# A helical minibinder for the pilin assembly protein TraF

How can a helix cover an oily patch bordered by charges? The site on TraF, a pilin assembly protein of the type-F conjugative transfer system in Enterobacterales, combines hydrophobic strand residues, nearby arginines and accessible backbone. Burying nonpolar surface is generally favorable, but burying a polar group without a partner is costly.

Target sequence: MLLALSLPAHAQDAPDTTLTDPQGWHWYNEPQEEEEPEATAPSPAPAMSAMEQMADLQKKTKESLAIAIMEPTVENFARFKRYQDFWTEQAGKFSMVAQQSMLAHPELDYNLKYSHYNGTAKTQLAADRAQEKTAIAQIASRYGVFFFYRGKEPMDNQLAQVVKSFSESNGIALIPVSVDGMLSSSLPNSRYDSGQAQRLGVSFFPAMFLVDPKGERIQPLAYGFISQDDLARRFLNVATGFKPNF

Starting binder: PSEEELEERKKKLKADNQIIADMMLIYVKNNRSKLTEEEFDSYARKIKALYPEYDVEKLRKETEKLKEALKKVN

Co-folded model of the target and the binder:
């Protein structure tokens, strides 16, 4: 795998690892809980399984709710709220990892495999879309997109119009690459693929890759057909590393 | 190494160089207004070294046209 399409600026410019400040997080008064003797685990104790960890937390969540109902105090409600917030955070992480996983393992993406099933049920309220549009406008002109497409395929040509519109509306530099020798009329300045798709590990077409603002990293953005609204959300998620928006 | 293996290595290197050159092209297009002429010339030389067939004068003209368009937005 060509893992290292990191841009070697002729790697003689080693990063300077001597920082001006040492990290101070180790200088907090760490409680000495403990002690322990230390920190080498000689044999693995049987770890609680993921099923057992989940069941334990569900039980504690139910118990804290029951206590807060039977004894309604600020502290009892706060204890329940902390468990509830944990579950909310885990759901957000799971959702972001699911998106990221489909980019890394496109064979798992049902929409790529069954395109007529590709209903975008993830519509958002107009206010959420306005926030995304504003966030994209603040950063998009610093990025670039490679678009690998098959000019003979009607789906790829339809997506070419979407990608052209998205890139022009947001000032994103676009490098279109035809992989089958035919150029889209929407993208007459396309490159011809001479191995770039293979070097990037592209196994599904059409495909988009995102180039970071420094021009040093390239990573998958999308595979298959995607609407302009879904492309905008995907761009924002990939550009921010799939971090929650708050 | 066999003749086939050497040709495969040559193709891989060419593909890598084209990808890297296009990523530099993206950077130059996005940052042209922040680059001095000396900095632009440095990038143009690097792009030409990676992709000898690339027309760096076309790049200069295109990025100057974009820079002029950005002035009109302000």
């Amino acid at each position: 795998m060509l893992l290292a399409l990191s841009l070697p600026a002729h790697a003689q410019d080693a990063p300077d690892t001597t920082l001006t400040d040492p990290q101070g997080w180790h200088w907090y008064n760490e409680p000495q809980e403990e002690e322990e003797p230390e920190a080498t685990a000689p044999s693995p104790a049987p770890a609680m399984s993921a099923m057992e960890q989940m069941a334990d937390l569900q039980k504690k969540t139910k118990e804290s709710l029951a206590i807060a109902i039977m004894e309604p105090t600020v502290e009892n409600f706060a204890r329940f709220k902390r468990y509830q917030d944990f579950w909310t955070e885990q759901a957000g992480k799971f959702s972001m990892v699911a998106q990221q996983s489909m980019l890394a393992h496109p064979e798992l993406d049902y929409n790529l495999k069954y395109s007529h099933y590709n209903g975008t049920a993830k519509t958002q309220l107009a206010a959420d879309r306005a926030q995304e549009k504003t966030a994209i406008a603040q950063i998009a002109s610093r990025y670039g997109v490679f678009f690998f497409y098959r000019g003979k395929e009607p789906m790829d040509n339809q997506l070419a119009q979407v990608v052209k519109s998205f890139s022009e509306s947001n000032g994103i530099a676009l490098i279109p690459v035809s992989v089958d020798g035919m150029l889209s009329s929407s993208l007459p300045n396309s490159r011809y693929d001479s191995g770039q798709a293979q070097r990037l590990g592209v196994s599904f077409f059409p495909a988009m890759f995102l180039v970071d603002p420094k021009g040093e990293r390239i990573q998958p953005l999308a595979y298959g057909f995607i609407s302009q609204d879904d492309l905008a959300r995907r761009f924002l998620n990939v550009a921010t590393g799939f971090k929650p928006n708050f | 190494p066999s003749e086939e293996e050497l040709e495969e290595r040559k193709k891989k290197l060419k593909a890598d160089n084209q990808i890297i050159a296009d990523m530099m092209l993206i950077y130059v297009k996005n940052n042209r207004s922040k680059l001095t002429e000396e900095e632009f010339d440095s990038y143009a030389r690097k792009i030409k070294a990676l992709y000898p067939e690339y027309d760096v004068e076309k790049l200069r003209k295109e990025t100057e046209k974009l820079k002029e368009a950005l002035k009109k937005v302000n």

The binder has 74 residues and presents its first helix to the site. Residues numbered above 100 belong to the target, and the rest to the binder unless stated otherwise. Every structure and effect described here comes from computation, not measurement. Each mutant is made from, and compared with, the best design so far, called the reference.

## 1. D22S

If the binder undergoes D22S, its complex with the target is predicted to form far less readily. Asp22 lies against Phe146 and Ile175 and makes a salt bridge with Arg191. Serine is shorter and uncharged, so losing that bridge is a plausible cause, although the mutant cannot be placed reliably on the target.

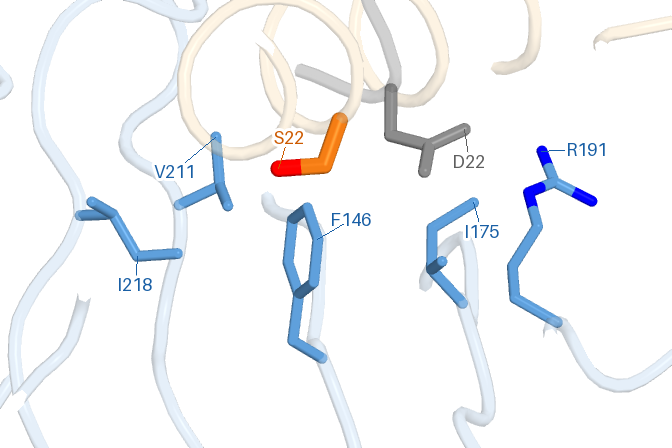
D22S overlaid on the reference pose, with the old side chain gray, the new one orange, and target residues including Phe146, Ile175 and Arg191 blue. Dashes in these pictures mark polar contacts in a single prediction; the discussion ignores those that don't recur across predictions.

## 2. Q18H

For Q18H, the predicted binding verdict is favorable. Like glutamine, His18 hydrogen-bonds to Ser194 and rests on Gln196, while Met23 loses contact with Arg217. The stiffer ring may suit this polar edge, but the contacts do not establish why. This mutant becomes the reference.

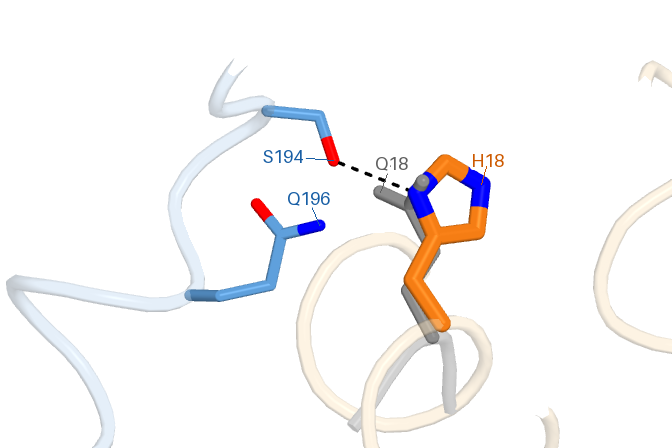
Q18H beside target Ser194 and Gln196.

## 3. L25K+N30H

L25K+N30H: a far worse binder in the prediction. Leu25 only grazes Ile175 and Arg191, and Lys25 finds no lasting partner. Asn30 hydrogen-bonds to the backbone of Ser141 and Tyr143, whereas His30 merely brushes Ala173 and Leu174 as the binder docks differently. The lost bonds may matter, but the two replacements cannot be separated.

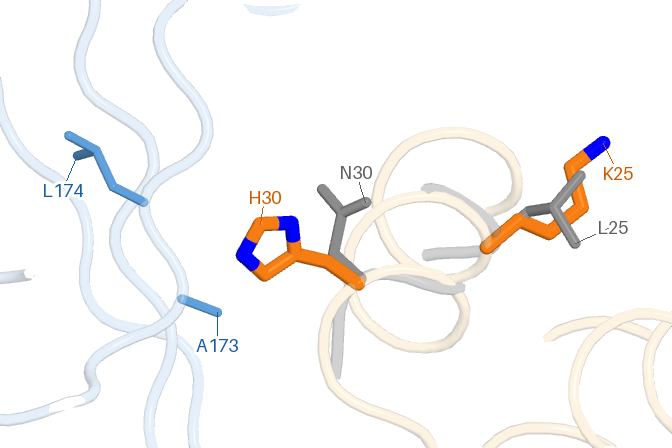
L25K+N30H near target Ala173 and Leu174, with the old binder overlaid on the new pose.

## 4. I20M

The I20M variant shows greatly reduced predicted binding. Neither side chain at this position touches the target consistently. Elsewhere, Asp16 and Ile19 gain packing against Arg199 while Lys12 loses it, and Met23 and Ile26 leave Pro213. The effect appears indirect, and these changes do not clearly account for its size.

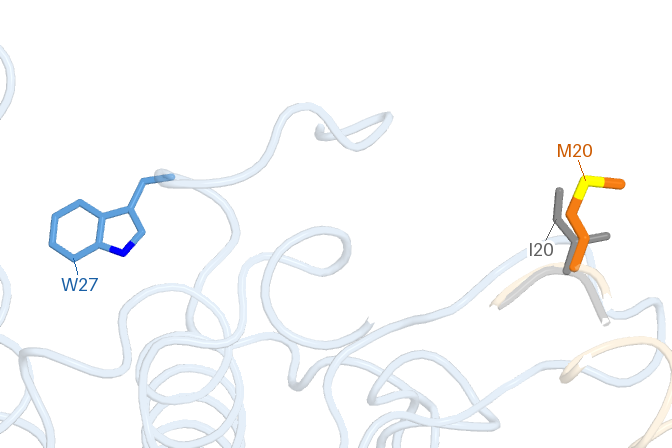
I20M with the target's Trp27.

## 5. D22E

With D22E, the complex is expected to form far less readily. Glutamate keeps the negative charge but adds a methylene group, and no trustworthy pose emerges. Charge alone therefore seems insufficient: aspartate's length may be what lets it meet Arg191 while fitting against Phe146 and Ile175.

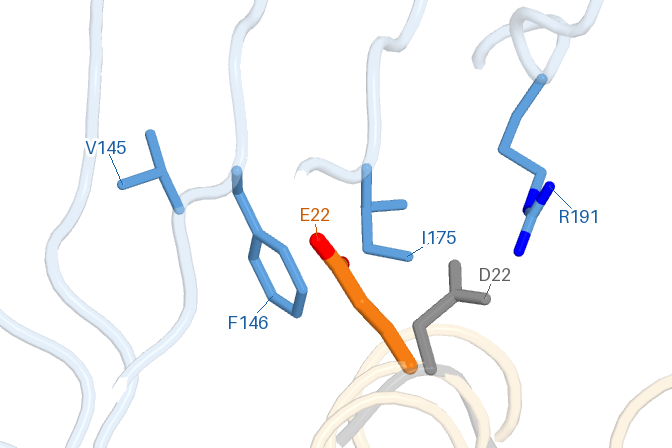
D22E overlaid on the reference pose, near target Val145, Phe146, Ile175 and Arg191.

## 6. N17L+I20M

Looking at N17L+I20M, the computed verdict is favorable. Neither position makes steady target contact before or after. However, Ile19 now reaches Phe146, Lys12 no longer holds its positive charge close to Arg199, and Tyr54 leaves Arg191.

Since I20M alone is predicted to be very harmful, adding Leu17 changes the picture, perhaps because leucine favors a helix more than asparagine does. N17L is not tested alone, so its independent effect is unknown. Both replacements join His18 in the new reference.

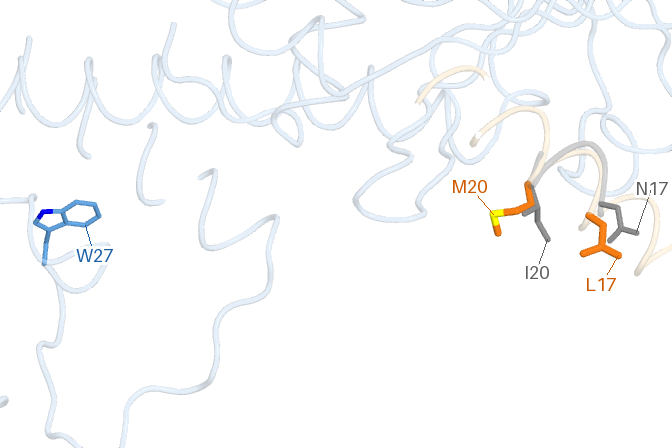
N17L+I20M with the target's Trp27.

## 7. Y27F

Y27F: essentially no change in predicted binding. Both rings lie against Pro213, which suggests that the tyrosine hydroxyl adds little, although Ile19 loses its contact with Phe146. The reference keeps Tyr27.

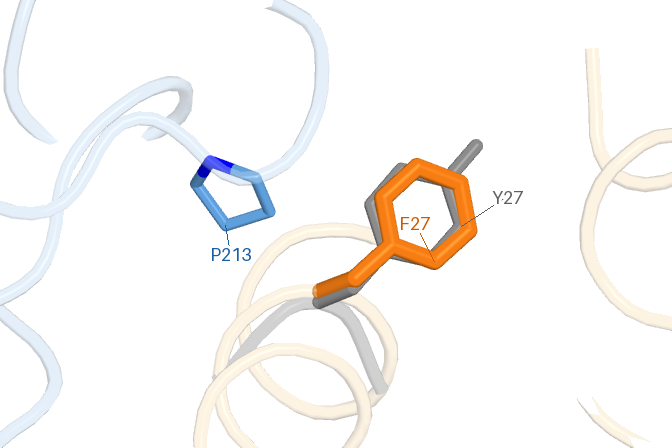
Y27F beside target Pro213.

## 8. D16L

The D16L variant shows much weaker modelled binding. Asp16 both touches Arg199 and forms a salt bridge with it. Leu16 instead meets Leu200 and Ile218 in a different binding arrangement. These hydrophobic contacts apparently cannot make up for the lost charge pair.

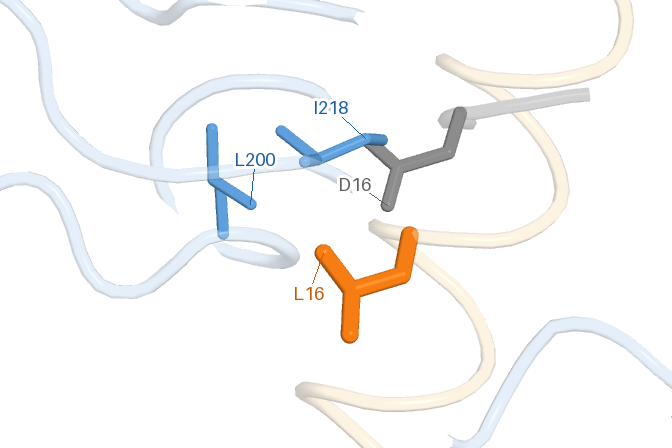
D16L near target Leu200 and Ile218, with the old binder overlaid on the new pose.

## 9. R9A+K65E

If the binder undergoes R9A+K65E, the complex is predicted to form less readily. Neither position, in the first and third helices respectively, has a steady target partner in either design. The pose shifts and Tyr54 returns to Arg191. Both replacements make the binder more negative, but the contacts leave the decline unexplained.

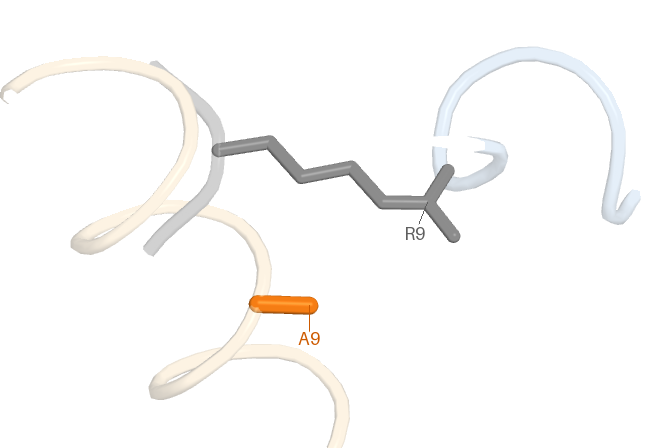
R9A, with the old binder overlaid on the new pose and no target residue close enough to draw.

## 10. D22S

For D22S in the current reference, the predicted verdict is strongly unfavorable. Ser22 still touches Phe146 but loses Ile175 and the bridge to Arg191. The binder shifts, Tyr27 leaves Pro213, and Lys58 gains a hydrogen bond to Asn189. The replacements adopted since the first mutant do not seem to relieve the dependence on Asp22.

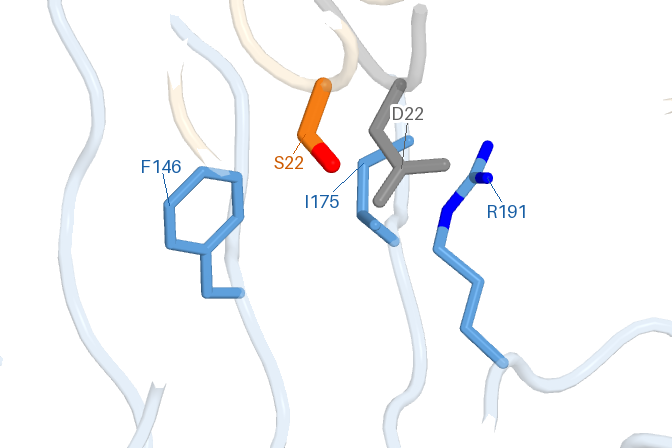
D22S near target Phe146, Ile175 and Arg191, with the old binder overlaid on the new pose.

## 11. K46E

K46E: a worse binder by prediction. This second-helix position has no consistent target contact with either charge. Again the pose shifts and Tyr54 settles against Arg191. Altered electrostatics could be involved, but no direct contact explains the result.

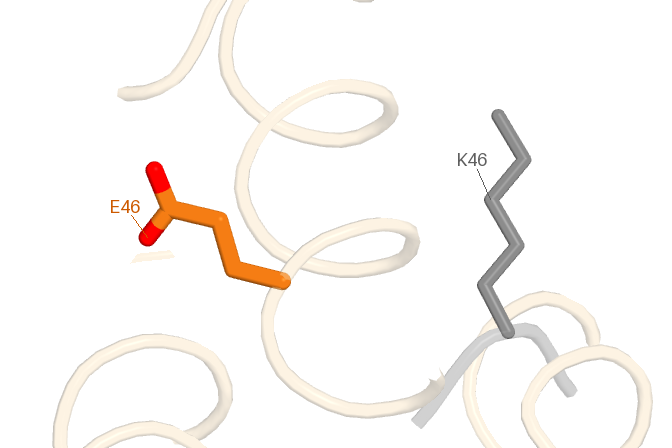
K46E, with the old binder overlaid on the new pose and no target residue within drawing range.

## 12. T63V+E64N

The T63V+E64N variant shows about the same predicted binding. Both positions sit in the third helix without lasting target contacts, which may explain the tolerance. Lys12 again comes close to the like charge of Arg199. The reference stays unchanged.

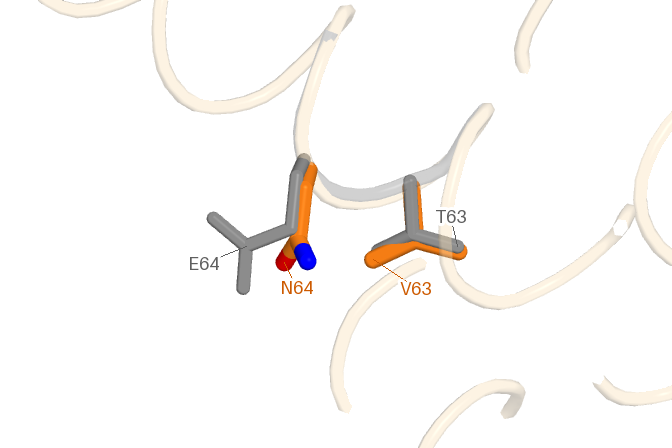
T63V+E64N, with no target residue near enough to show.

## 13. N30Y

With N30Y, the complex is expected to form far less readily. Asn30 bonds to the backbone of Ser141 and Tyr143. Tyr30 bonds to that of Ala140, Tyr143 and Ala173 and packs more widely, also touching Ser141 and Arg142. Yet the pose shifts, His18 loses its bond to Ser194, and Leu25 leaves Ile175. The bulky ring probably gains its local contacts at the expense of the whole helix's fit.

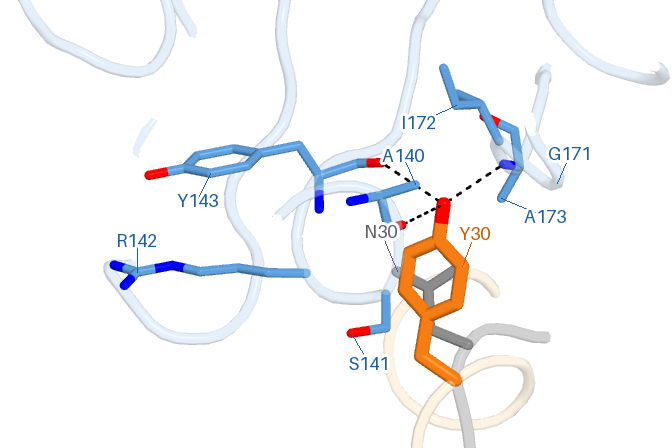
N30Y among target residues including Ala140, Ser141, Arg142, Tyr143 and Ala173.

## 14. D22S+K29Q

Looking at D22S+K29Q, the computed verdict is unfavorable. Ser22 again retains only Phe146, while Gln29 rests on Ala173 as lysine does. Lys58 bonds to Asn189, and Ile19 leaves Phe146. The decline is smaller than with D22S alone, so Gln29 may soften it, though its contacts do not show how.

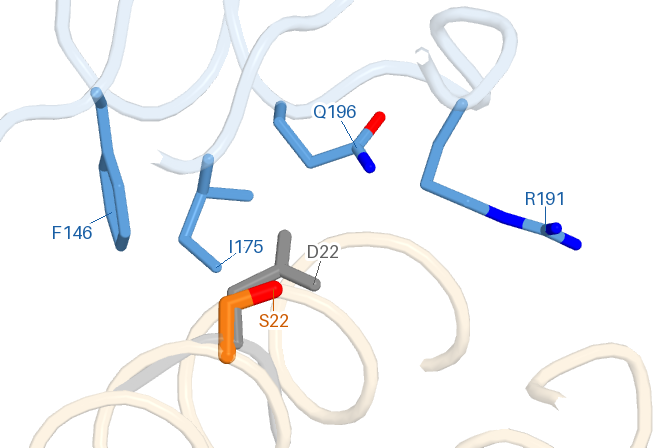
D22S near target Phe146, Ile175, Arg191 and Gln196.

## 15. D16F

D16F: a far worse predicted binder. Phe16 lies against Gln196, Arg199 and Leu200 but cannot form aspartate's salt bridge. As the pose shifts, Lys12 and Ala15 leave Arg199 and His18 loses its bond to Ser194, while Tyr27 gains contact with Lys214. Together with D16L, this suggests that the position needs charge pairing more than hydrophobic surface.

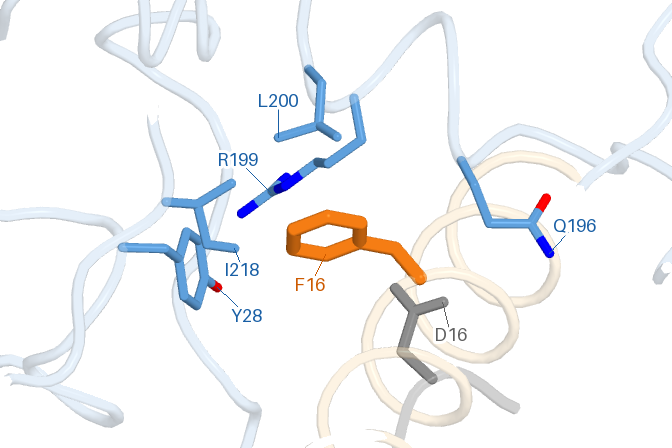
D16F near target Gln196, Arg199, Leu200 and Ile218, with the old binder overlaid on the new pose.

## The final design

The best design is mutant 6, which carries N17L+Q18H+I20M. It is predicted to bind far better than the starting binder, with a confidently modelled interface.

Final binder: PSEEELEERKKKLKADLHIMADMMLIYVKNNRSKLTEEEFDSYARKIKALYPEYDVEKLRKETEKLKEALKKVN

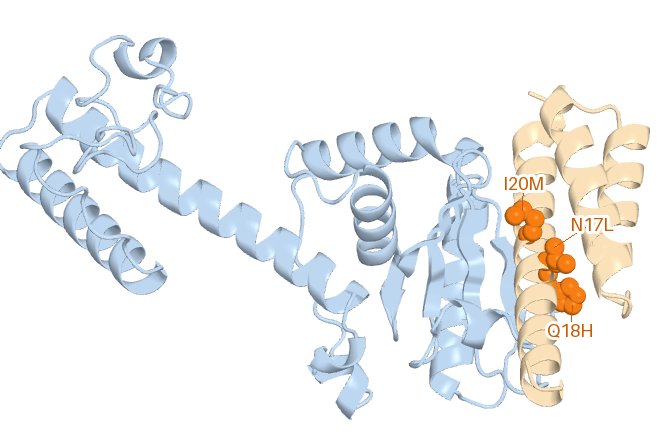
The final complex, with the target pale blue, the binder pale orange, and side chains that differ from the start as orange spheres.

## What TraF wants from a binder

The predictions favor a helix with a hydrophobic center and precisely placed polar groups. Ile19, Met23 and Ile26 cover the patch that includes Phe146, Ile175, Leu200, Val211 and Ile218, although replacements at those binder positions are untested. Either tyrosine or phenylalanine at 27 can lie on Pro213.

Around that center, the models prefer aspartate at 16 for Arg199 and at 22 for Arg191, histidine at 18 for Ser194, and compact asparagine at 30 for the target backbone. Lys67 adds an untested salt bridge to Glu216. Leu17 and Met20 are favored as a pair, despite lacking steady contacts.

The predictions argue against hydrophobic residues at 16, serine or glutamate at 22, a bulky ring at 30, and Met20 without Leu17. They also caution against removing positive charges outside the interface, as in K46E and R9A+K65E. Extra local contacts offer no predicted benefit here when they come with lost polar pairings.